# Tuning a nanobody against a UBP-type domain

The starting design is a nanobody modelled with all three binding loops (CDRs) against its target, a UBP-type domain-containing protein.

Target sequence: MTSDTGIDPTVPPSGTGCVECDAADGWWFHLRRCASCGHVGCCDSSPGQHATGHYRSTGHPVVQSFEPGEEWYWDYATSEVRESGPELAPPGSHPADQPSPGPAGRVPADWASTLHR

Starting nanobody: EVQLVESGGGVVQPGGSLRLSCAASGFTLRYSDNYWYRQAAGIERELIAAIYPDGYTVYVDSVKGRFTISRDNSENTMYLQMNSLRAEDTGLYYCARRSPGSGNDYEDDEEKYSWGQGTLVTVSS

The two are predicted to dock like this:
């Protein structure tokens, strides 16, 4: 058993949306939560890819899916998915009634055609 | 080792149906973004459909309403149900996995994705 370097289970998420997208009036497909500092950023399919950008700027290696019903982690340092890990400070996800893609009112009609592949 | 194995391709007449399967090993389909791509002769691979960890699905306009992507988590297998097939649907069909955090670290699909070998679909009268 190795310790979970880069995970602080006491830190709550920054909010229910992508920090950078909210600041720029952008939109996201799915959300990831930094397991070190609680930063919520958008996934790699999203226009902004802000969760990966956060890793690159901070070195914080682990994100958890911030989608309801998902508990998996991604470790950028090892390039591995982890199916489980320590329970992080609540909330564990954005609200179930929050749309994906989101937020309501900022998602363009042709959003699916613009996802990164 | 990550492996993807497609099956179910064949020859079918226009208007017909096929169901493709993608058996995955070395990773859990439910925890990654998974795709069906196709490639006609002499053309780059094109995305057809995607399924995400939460079960959300996306289709390109040319197949929307005719093709259905799905997944059986207990069998670690992904499917593509293809109905109302047309001649322009002819090609090699690949399943693919994209890891959750590849970002912009890779420059092409071969580095971002794990691919199967493809299964041939021929739609001819």
């Amino acid at each position: 058993m190795t310790s979970d370097t880069g995970i602080d289970p006491t830190v709550p998420p920054s909010g229910t949306g992508c920090v950078e997208c909210d600041a720029a009036d952008g939109w996201w497909f799915h959300l990831r939560r930094c397991a070190s500092c609680g930063h919520v950023g958008c996934c790699d399919s999203s226009p902004g890819q802000h969760a990966t950008g956060h890793y690159r700027s901070t070195g914080h290696p682990v994100v958890q899916s911030f989608e309801p019903g998902e508990e998996w982690y991604w470790d950028y340092a090892t390039s591995e998915v982890r199916e489980s890990g320590p329970e992080l400070a609540p909330p564990g996800s954005h609200p179930a009634d929050q749309p994906s893609p989101g937020p309501a009112g900022r998602v363009p009609a042709d959003w699916a055609s613009t996802l990164h592949r | 080792e990550v492996q993807l194995v497609e099956s179910g391709g064949g020859v079918v007449q226009p208007g017909g149906s096929l169901r493709l399967s993608c058996a995955a090993s070395g990773f859990t389909l439910r925890y990654s973004d998974n795709y069906w791509y196709r490639q006609a002769a002499g053309i780059e691979r094109e995305l057809i459909a995607a399924i995400y960890p939460d079960g959300y699905t996306v289709y390109v306009d040319s197949v929307k309403g005719r093709f259905t992507i799905s997944r059986d988590n207990s069998e670690n297998t992904m499917y593509l149900q293809m109905n109302s097939l047309r001649a322009e649907d002819t090609g090699l069909y690949y399943c693919a996995r994209r890891s959750p955090g590849s970002g912009n670290d890779y420059e092409d699909d071969e580095e971002k994705y794990s691919w199967g070998q493809g299964t041939l679909v021929t739609v001819s009268s």

Residues are numbered sequentially along each chain, not by an antibody scheme. CDR1 lies against target W72, V81 and E83, while CDR2 covers target F29 and H30. CDR3 runs from target W72 and W74 across D44 to the terminal R117. All structures and outcomes here are computed predictions, untested by experiment.

## 1. Candidate D54K/S102N

Binder D54 hydrogen-bonds to target H30 near the acidic E67 and E70, and the backbone of binder S102 bonds to target D44. The calculation strongly disfavors this candidate. No reliable pose emerges, so although lysine seems a natural partner for nearby acids, neither change can be judged separately.

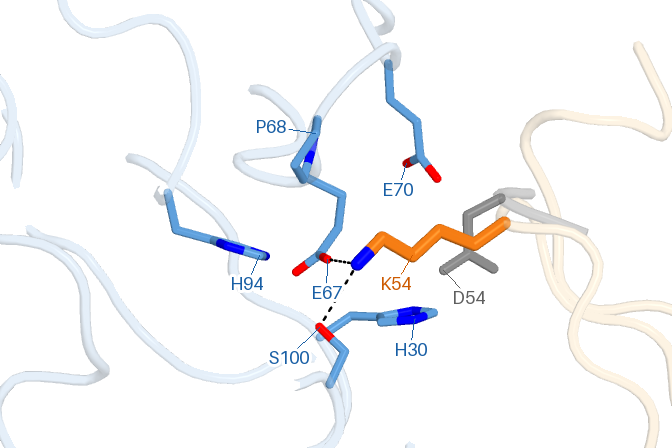
D54K near target H30, E67 and E70, with the old side chain gray, the new one orange and target residues blue. In every panel, a dashed line is a polar contact in that particular model; the description keeps to bonds found in a majority of the models.

## 2. Candidate Y106D/Y113R

In CDR3, Y106 makes no lasting target contact, while Y113 rests against target R117. Predicted affinity is higher, and this pair becomes the baseline. D106 remains unengaged, and binder T28 loses its bond to target E83. R113 keeps the packing and adds a hydrogen bond to the target R117 backbone, a plausible source of the gain.

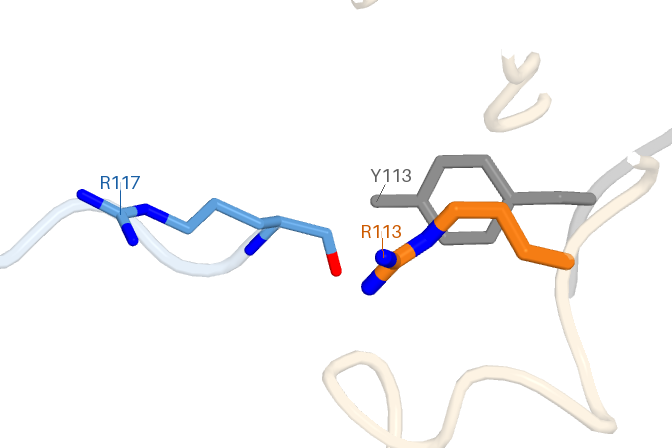
Y113R beside target R117.

## 3. Candidate D33G/R98Q/N104S

Binder D33 and R98 both hydrogen-bond to target S45, and R98 also bonds to the backbone of target D44 and H116. Binder N104 grazes target Q49 and R56. These changes are predicted to diminish binding sharply. The nanobody cannot be placed reliably, perhaps because glycine and glutamine cannot sustain that polar network.

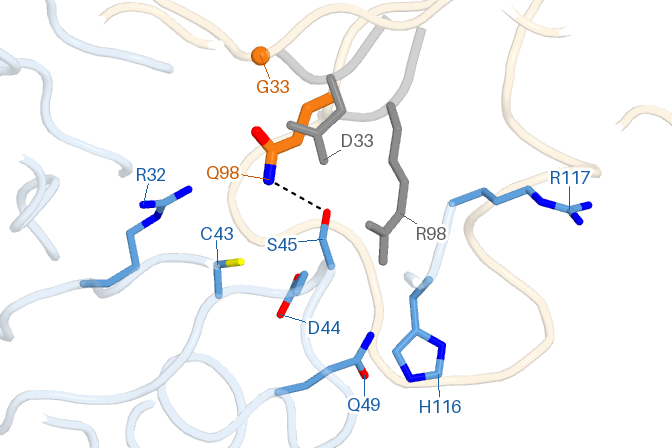
R98Q and D33G near target D44, S45, H116 and R117.

## 4. Candidate D54S/S99A/G103S

Binder D54 sits near target E67 and E70, binder S99 touches target W74, and the G103 backbone bonds to target D44. The calculation favors the trio, which is carried forward. S54 preserves the hydrogen bonds to target H30 and E70, while A99 and S103 make only glancing contacts. Relief of charge repulsion is a likely explanation, though D54S is not tested alone.

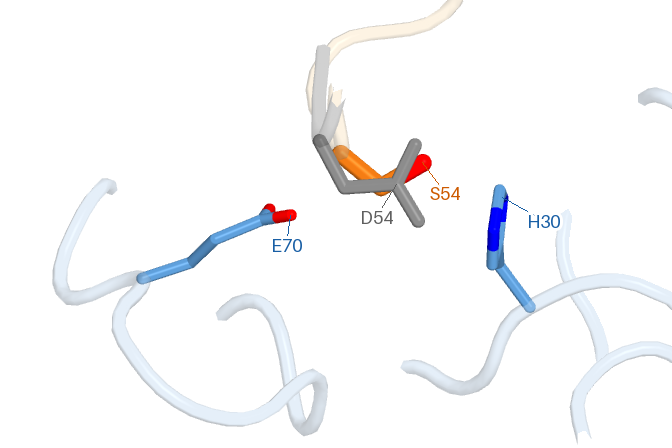
D54S with target H30 and E70.

## 5. Candidate Y31H/Y56I

Y31 in CDR1 lies against target W72, V81 and E83, and Y56 in CDR2 against target F29 and W111. The pair is predicted to boost binding and joins the baseline. H31 now hydrogen-bonds to target E83, as T28 does again. I56 meets target F29 and S100, while binder Y52 gains target L115 and binder V58 gains target W111. Smaller side chains may let both loops settle closer.

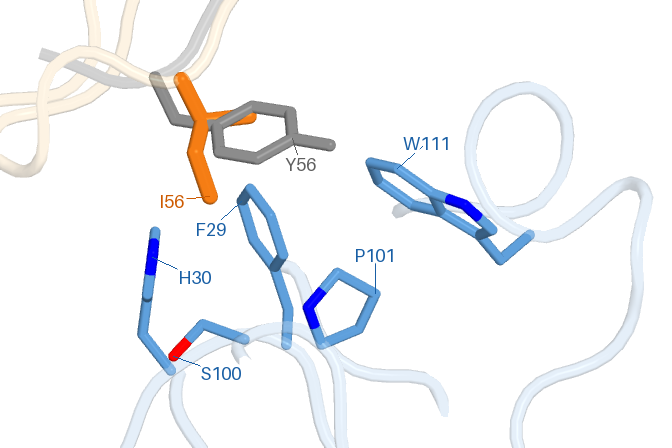
Y56I among target F29, S100 and W111.

## 6. Candidate G101F/D105Y

In CDR3, G101 skims target D44, T52, W74 and Y76, and D105 hydrogen-bonds to target H116. Predicted affinity is lower. F101 packs broadly, including against target W74 and Y76, but Y105 loses target H116 and binder R98 loses target D44. The added packing apparently fails to repay the lost polar contacts.

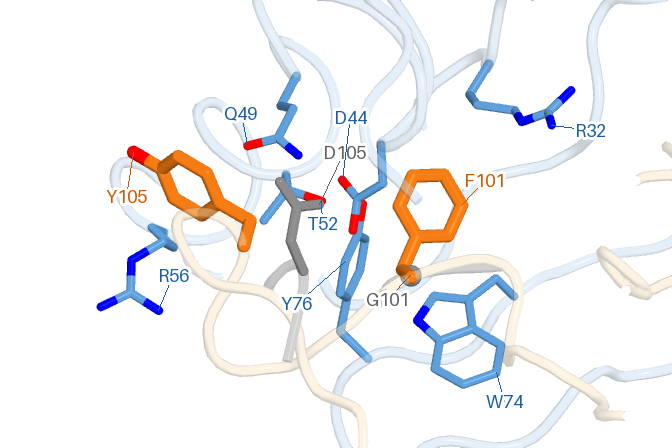
G101F and D105Y near target D44, Q49, R56, W74 and Y76.

## 7. Candidate T28R/S54N

Binder T28 hydrogen-bonds to target E83, and binder S54 to target H30 and E70. This candidate is disfavored by the calculation. N54 retains serine's contacts, but R28 only brushes target E83 and binder H31 loses its bond there. Opposite charge alone seems a poor substitute for well-placed hydrogen bonds.

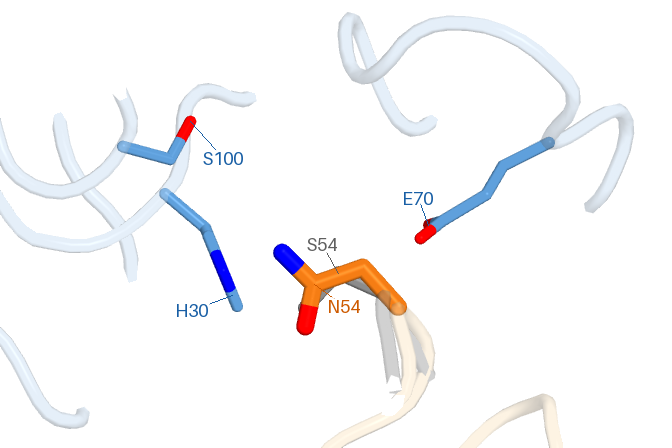
S54N beside target H30, E70 and S100.

## 8. Candidate T28S/I56V/D105N

Binder T28 and D105 bond to target E83 and H116 respectively, while binder I56 touches target F29 and S100. Though conservative, the changes are predicted to diminish binding. S28 scarcely reaches target E83, V56 keeps only target F29, and N105 disengages. Several small losses probably add up.

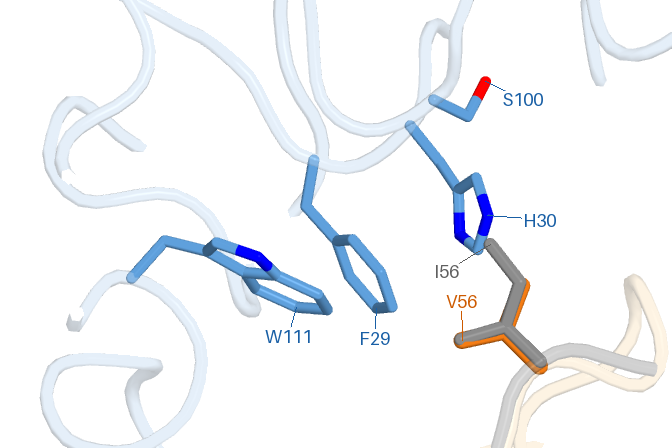
I56V with target F29, S100 and W111.

## 9. Candidate S54N/S103T

Binder S54 engages target H30 and E70. In the current baseline, S103 hydrogen-bonds to target R56 and, through its backbone, to target D44 and Q49. The calculation disfavors the pair. N54 again keeps its contacts, but T103 trades the backbone bonds for packing against target Q49 and T52. Its extra methyl group may displace the loop.

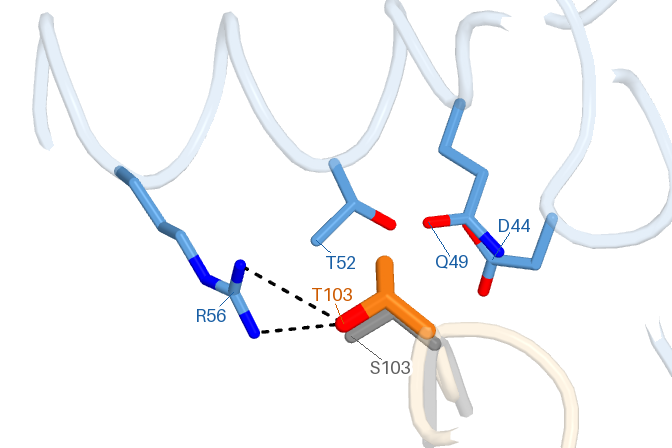
S103T among target D44, Q49, T52 and R56.

## 10. Candidate I56Y/R113Y

Two starting tyrosines return, replacing I56, which touches target F29 and S100, and R113, which bonds to the target R117 backbone. Predicted affinity is much lower. The tyrosines resume their original packing, but the R113 bond disappears, as does that from binder R98 to target D44. This suggests that at least one of the reversed changes matters considerably.

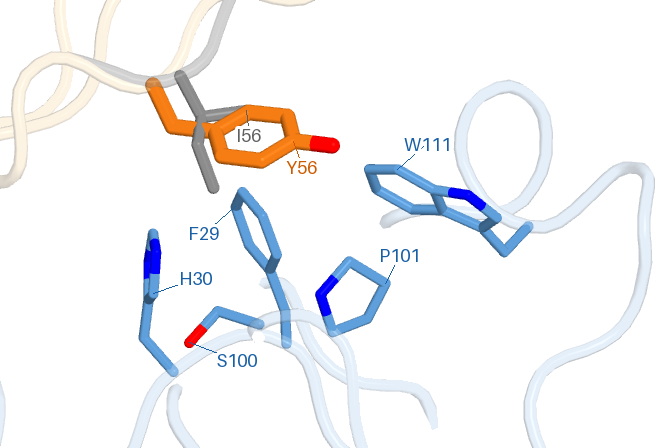
I56Y near target F29, S100 and W111.

## 11. Candidate T28N/P100W

Binder T28 bonds to target E83, and P100 in CDR3 nestles against target W72, W74 and V81. The changes are predicted to destabilize the complex. N28 loses the bond, and W100 keeps both target tryptophans but loses V81. Proline's compact, rigid ring may fit this patch better.

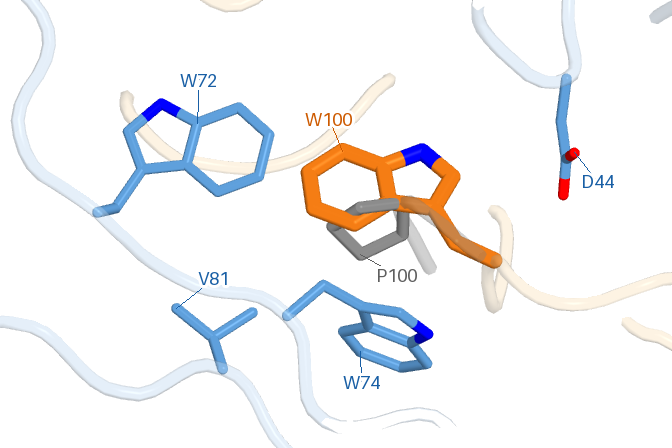
P100W against target W72, W74 and V81.

## 12. Candidate Y52R/R98Q

Binder Y52 covers target F29, H30 and L115, while binder R98 links target D44, S45 and H116. The pair is heavily disfavored by the calculation. As in the earlier candidate containing R98Q, no dependable pose results. That implicates the loss of R98, although removing the aromatic ring may also contribute.

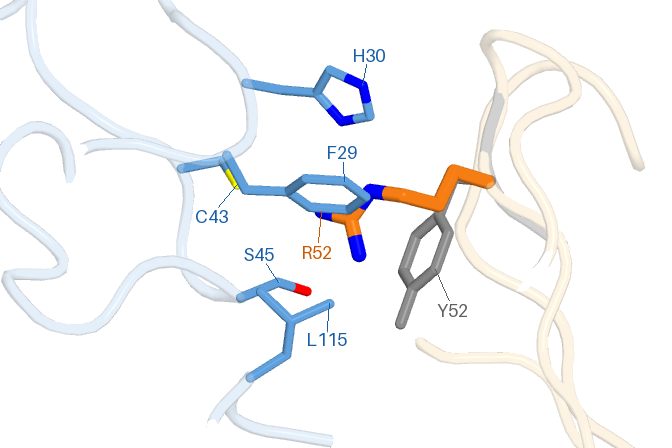
Y52R laid onto the earlier design's pose, near target F29, H30 and L115.

## 13. Candidate T28N/D33Q

In CDR1, T28 hydrogen-bonds to target E83, and D33 to target S45. Predicted affinity is lower with these changes. Both new residues keep those bonds, so the contacts do not explain the result.

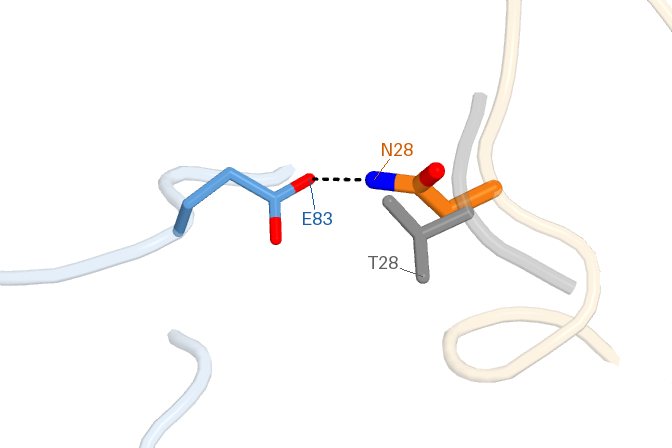
T28N beside target E83.

## 14. Candidate D33Y/P100R

Binder D33 bonds to target S45, and binder P100 sits on target W72, W74 and V81. This combination is predicted to destabilize the complex severely. Its pose is uncertain, but tyrosine may crowd a polar site, and arginine may suit the hydrophobic patch poorly.

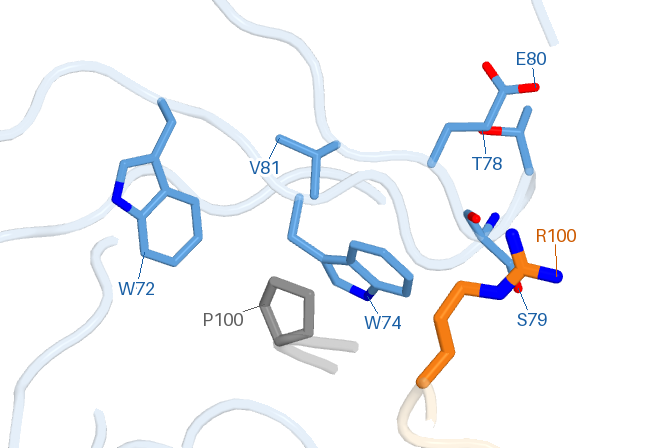
P100R laid onto the earlier design's pose, near target W72, W74 and V81.

## 15. Candidate A99L/P100L

Binder A99 rests on target W74, beside P100 on the same hydrophobic patch. The calculation disfavors the two leucines. L99 finds no stable contact, and L100 loses target V81. Shape appears to count here as well as hydrophobicity.

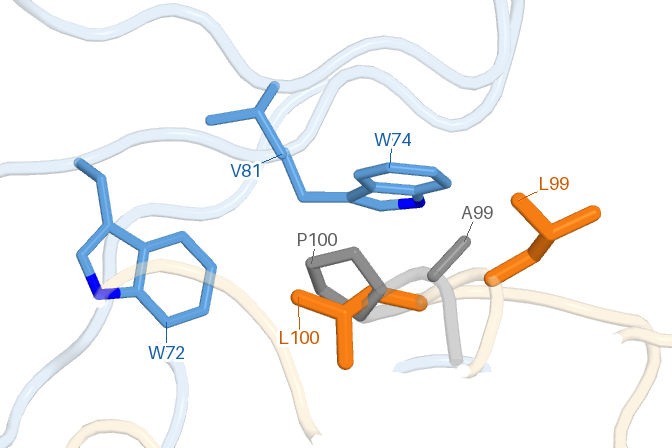
P100L and A99L with target W72, W74 and V81.

## 16. Candidate Y52F/S103G

Binder Y52 contacts target F29, H30 and L115, and binder S103 bonds to target D44, Q49 and R56. Trimming both is predicted to diminish binding. F52 loses target H30, G103 keeps only target D44, and binder R98 loses its bond to target S45. A salt bridge from binder D105 to target R56 appears but seemingly cannot compensate, suggesting that one or both hydroxyls are useful.

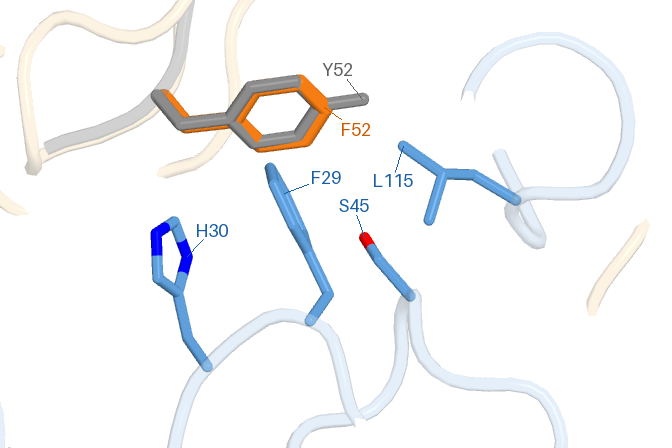
Y52F near target F29, H30, S45 and L115.

## 17. Candidate T28I/Y52W/R98S

Binder T28 bonds to target E83, binder Y52 lies over target F29, H30 and L115, and binder R98 bridges target D44, S45 and H116. Predicted affinity is far lower. The pose shifts: I28 disengages, W52 loses target L115, and S98 merely grazes target R117. Binder D33 and S54 also lose hydrogen bonds. This fits an anchoring role for R98, though no candidate isolates it.

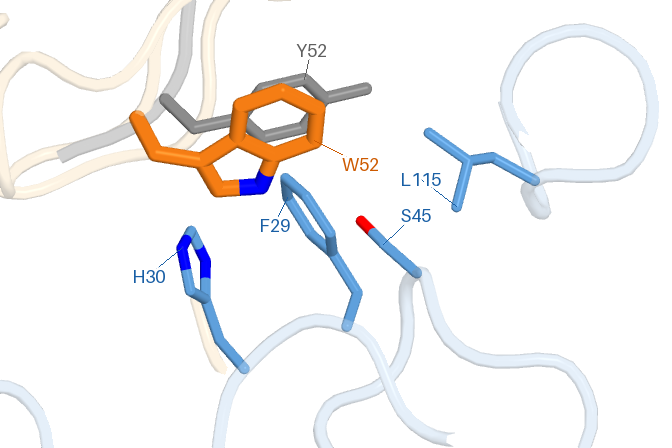
Y52W among target F29, H30, S45 and L115.

## What this target wants from a binder

The best design is candidate 5, which carries Y31H/D54S/Y56I/S99A/G103S/Y106D/Y113R. The calculation strongly favors it over the start and models its interface with confidence.

Final nanobody: EVQLVESGGGVVQPGGSLRLSCAASGFTLRHSDNYWYRQAAGIERELIAAIYPSGITVYVDSVKGRFTISRDNSENTMYLQMNSLRAEDTGLYYCARRAPGSSNDDEDDEEKRSWGQGTLVTVSS

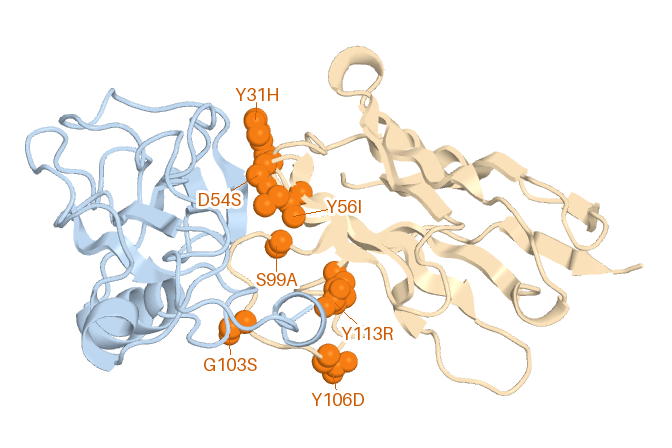
The final complex, with the target pale blue, the binder pale orange and side chains that differ from the start as orange spheres.

The predictions favor a polar core in which binder R98 reaches target D44, S45 and H116. Around it, binder aspartates at 33 and 105 bond to target S45 and H116, serines at 102 and 103 offer their backbones to target D44, and arginine at 113 bonds to the target R117 backbone.

On the hydrophobic patches, they favor a close fit: binder alanine at 99 and proline at 100 against target W74 and its neighbors, and binder tyrosine at 52 and isoleucine at 56 against target F29. Near the target's acids, they favor modest hydrogen-bonding side chains, with threonine at 28 and histidine at 31 facing target E83, and serine at 54 beside target H30 and E70.

The predictions argue against replacing binder R98, enlarging positions 33 or 99 to 101, and placing either charge at 54. Because every candidate combines changes, these preferences for individual positions remain inferences.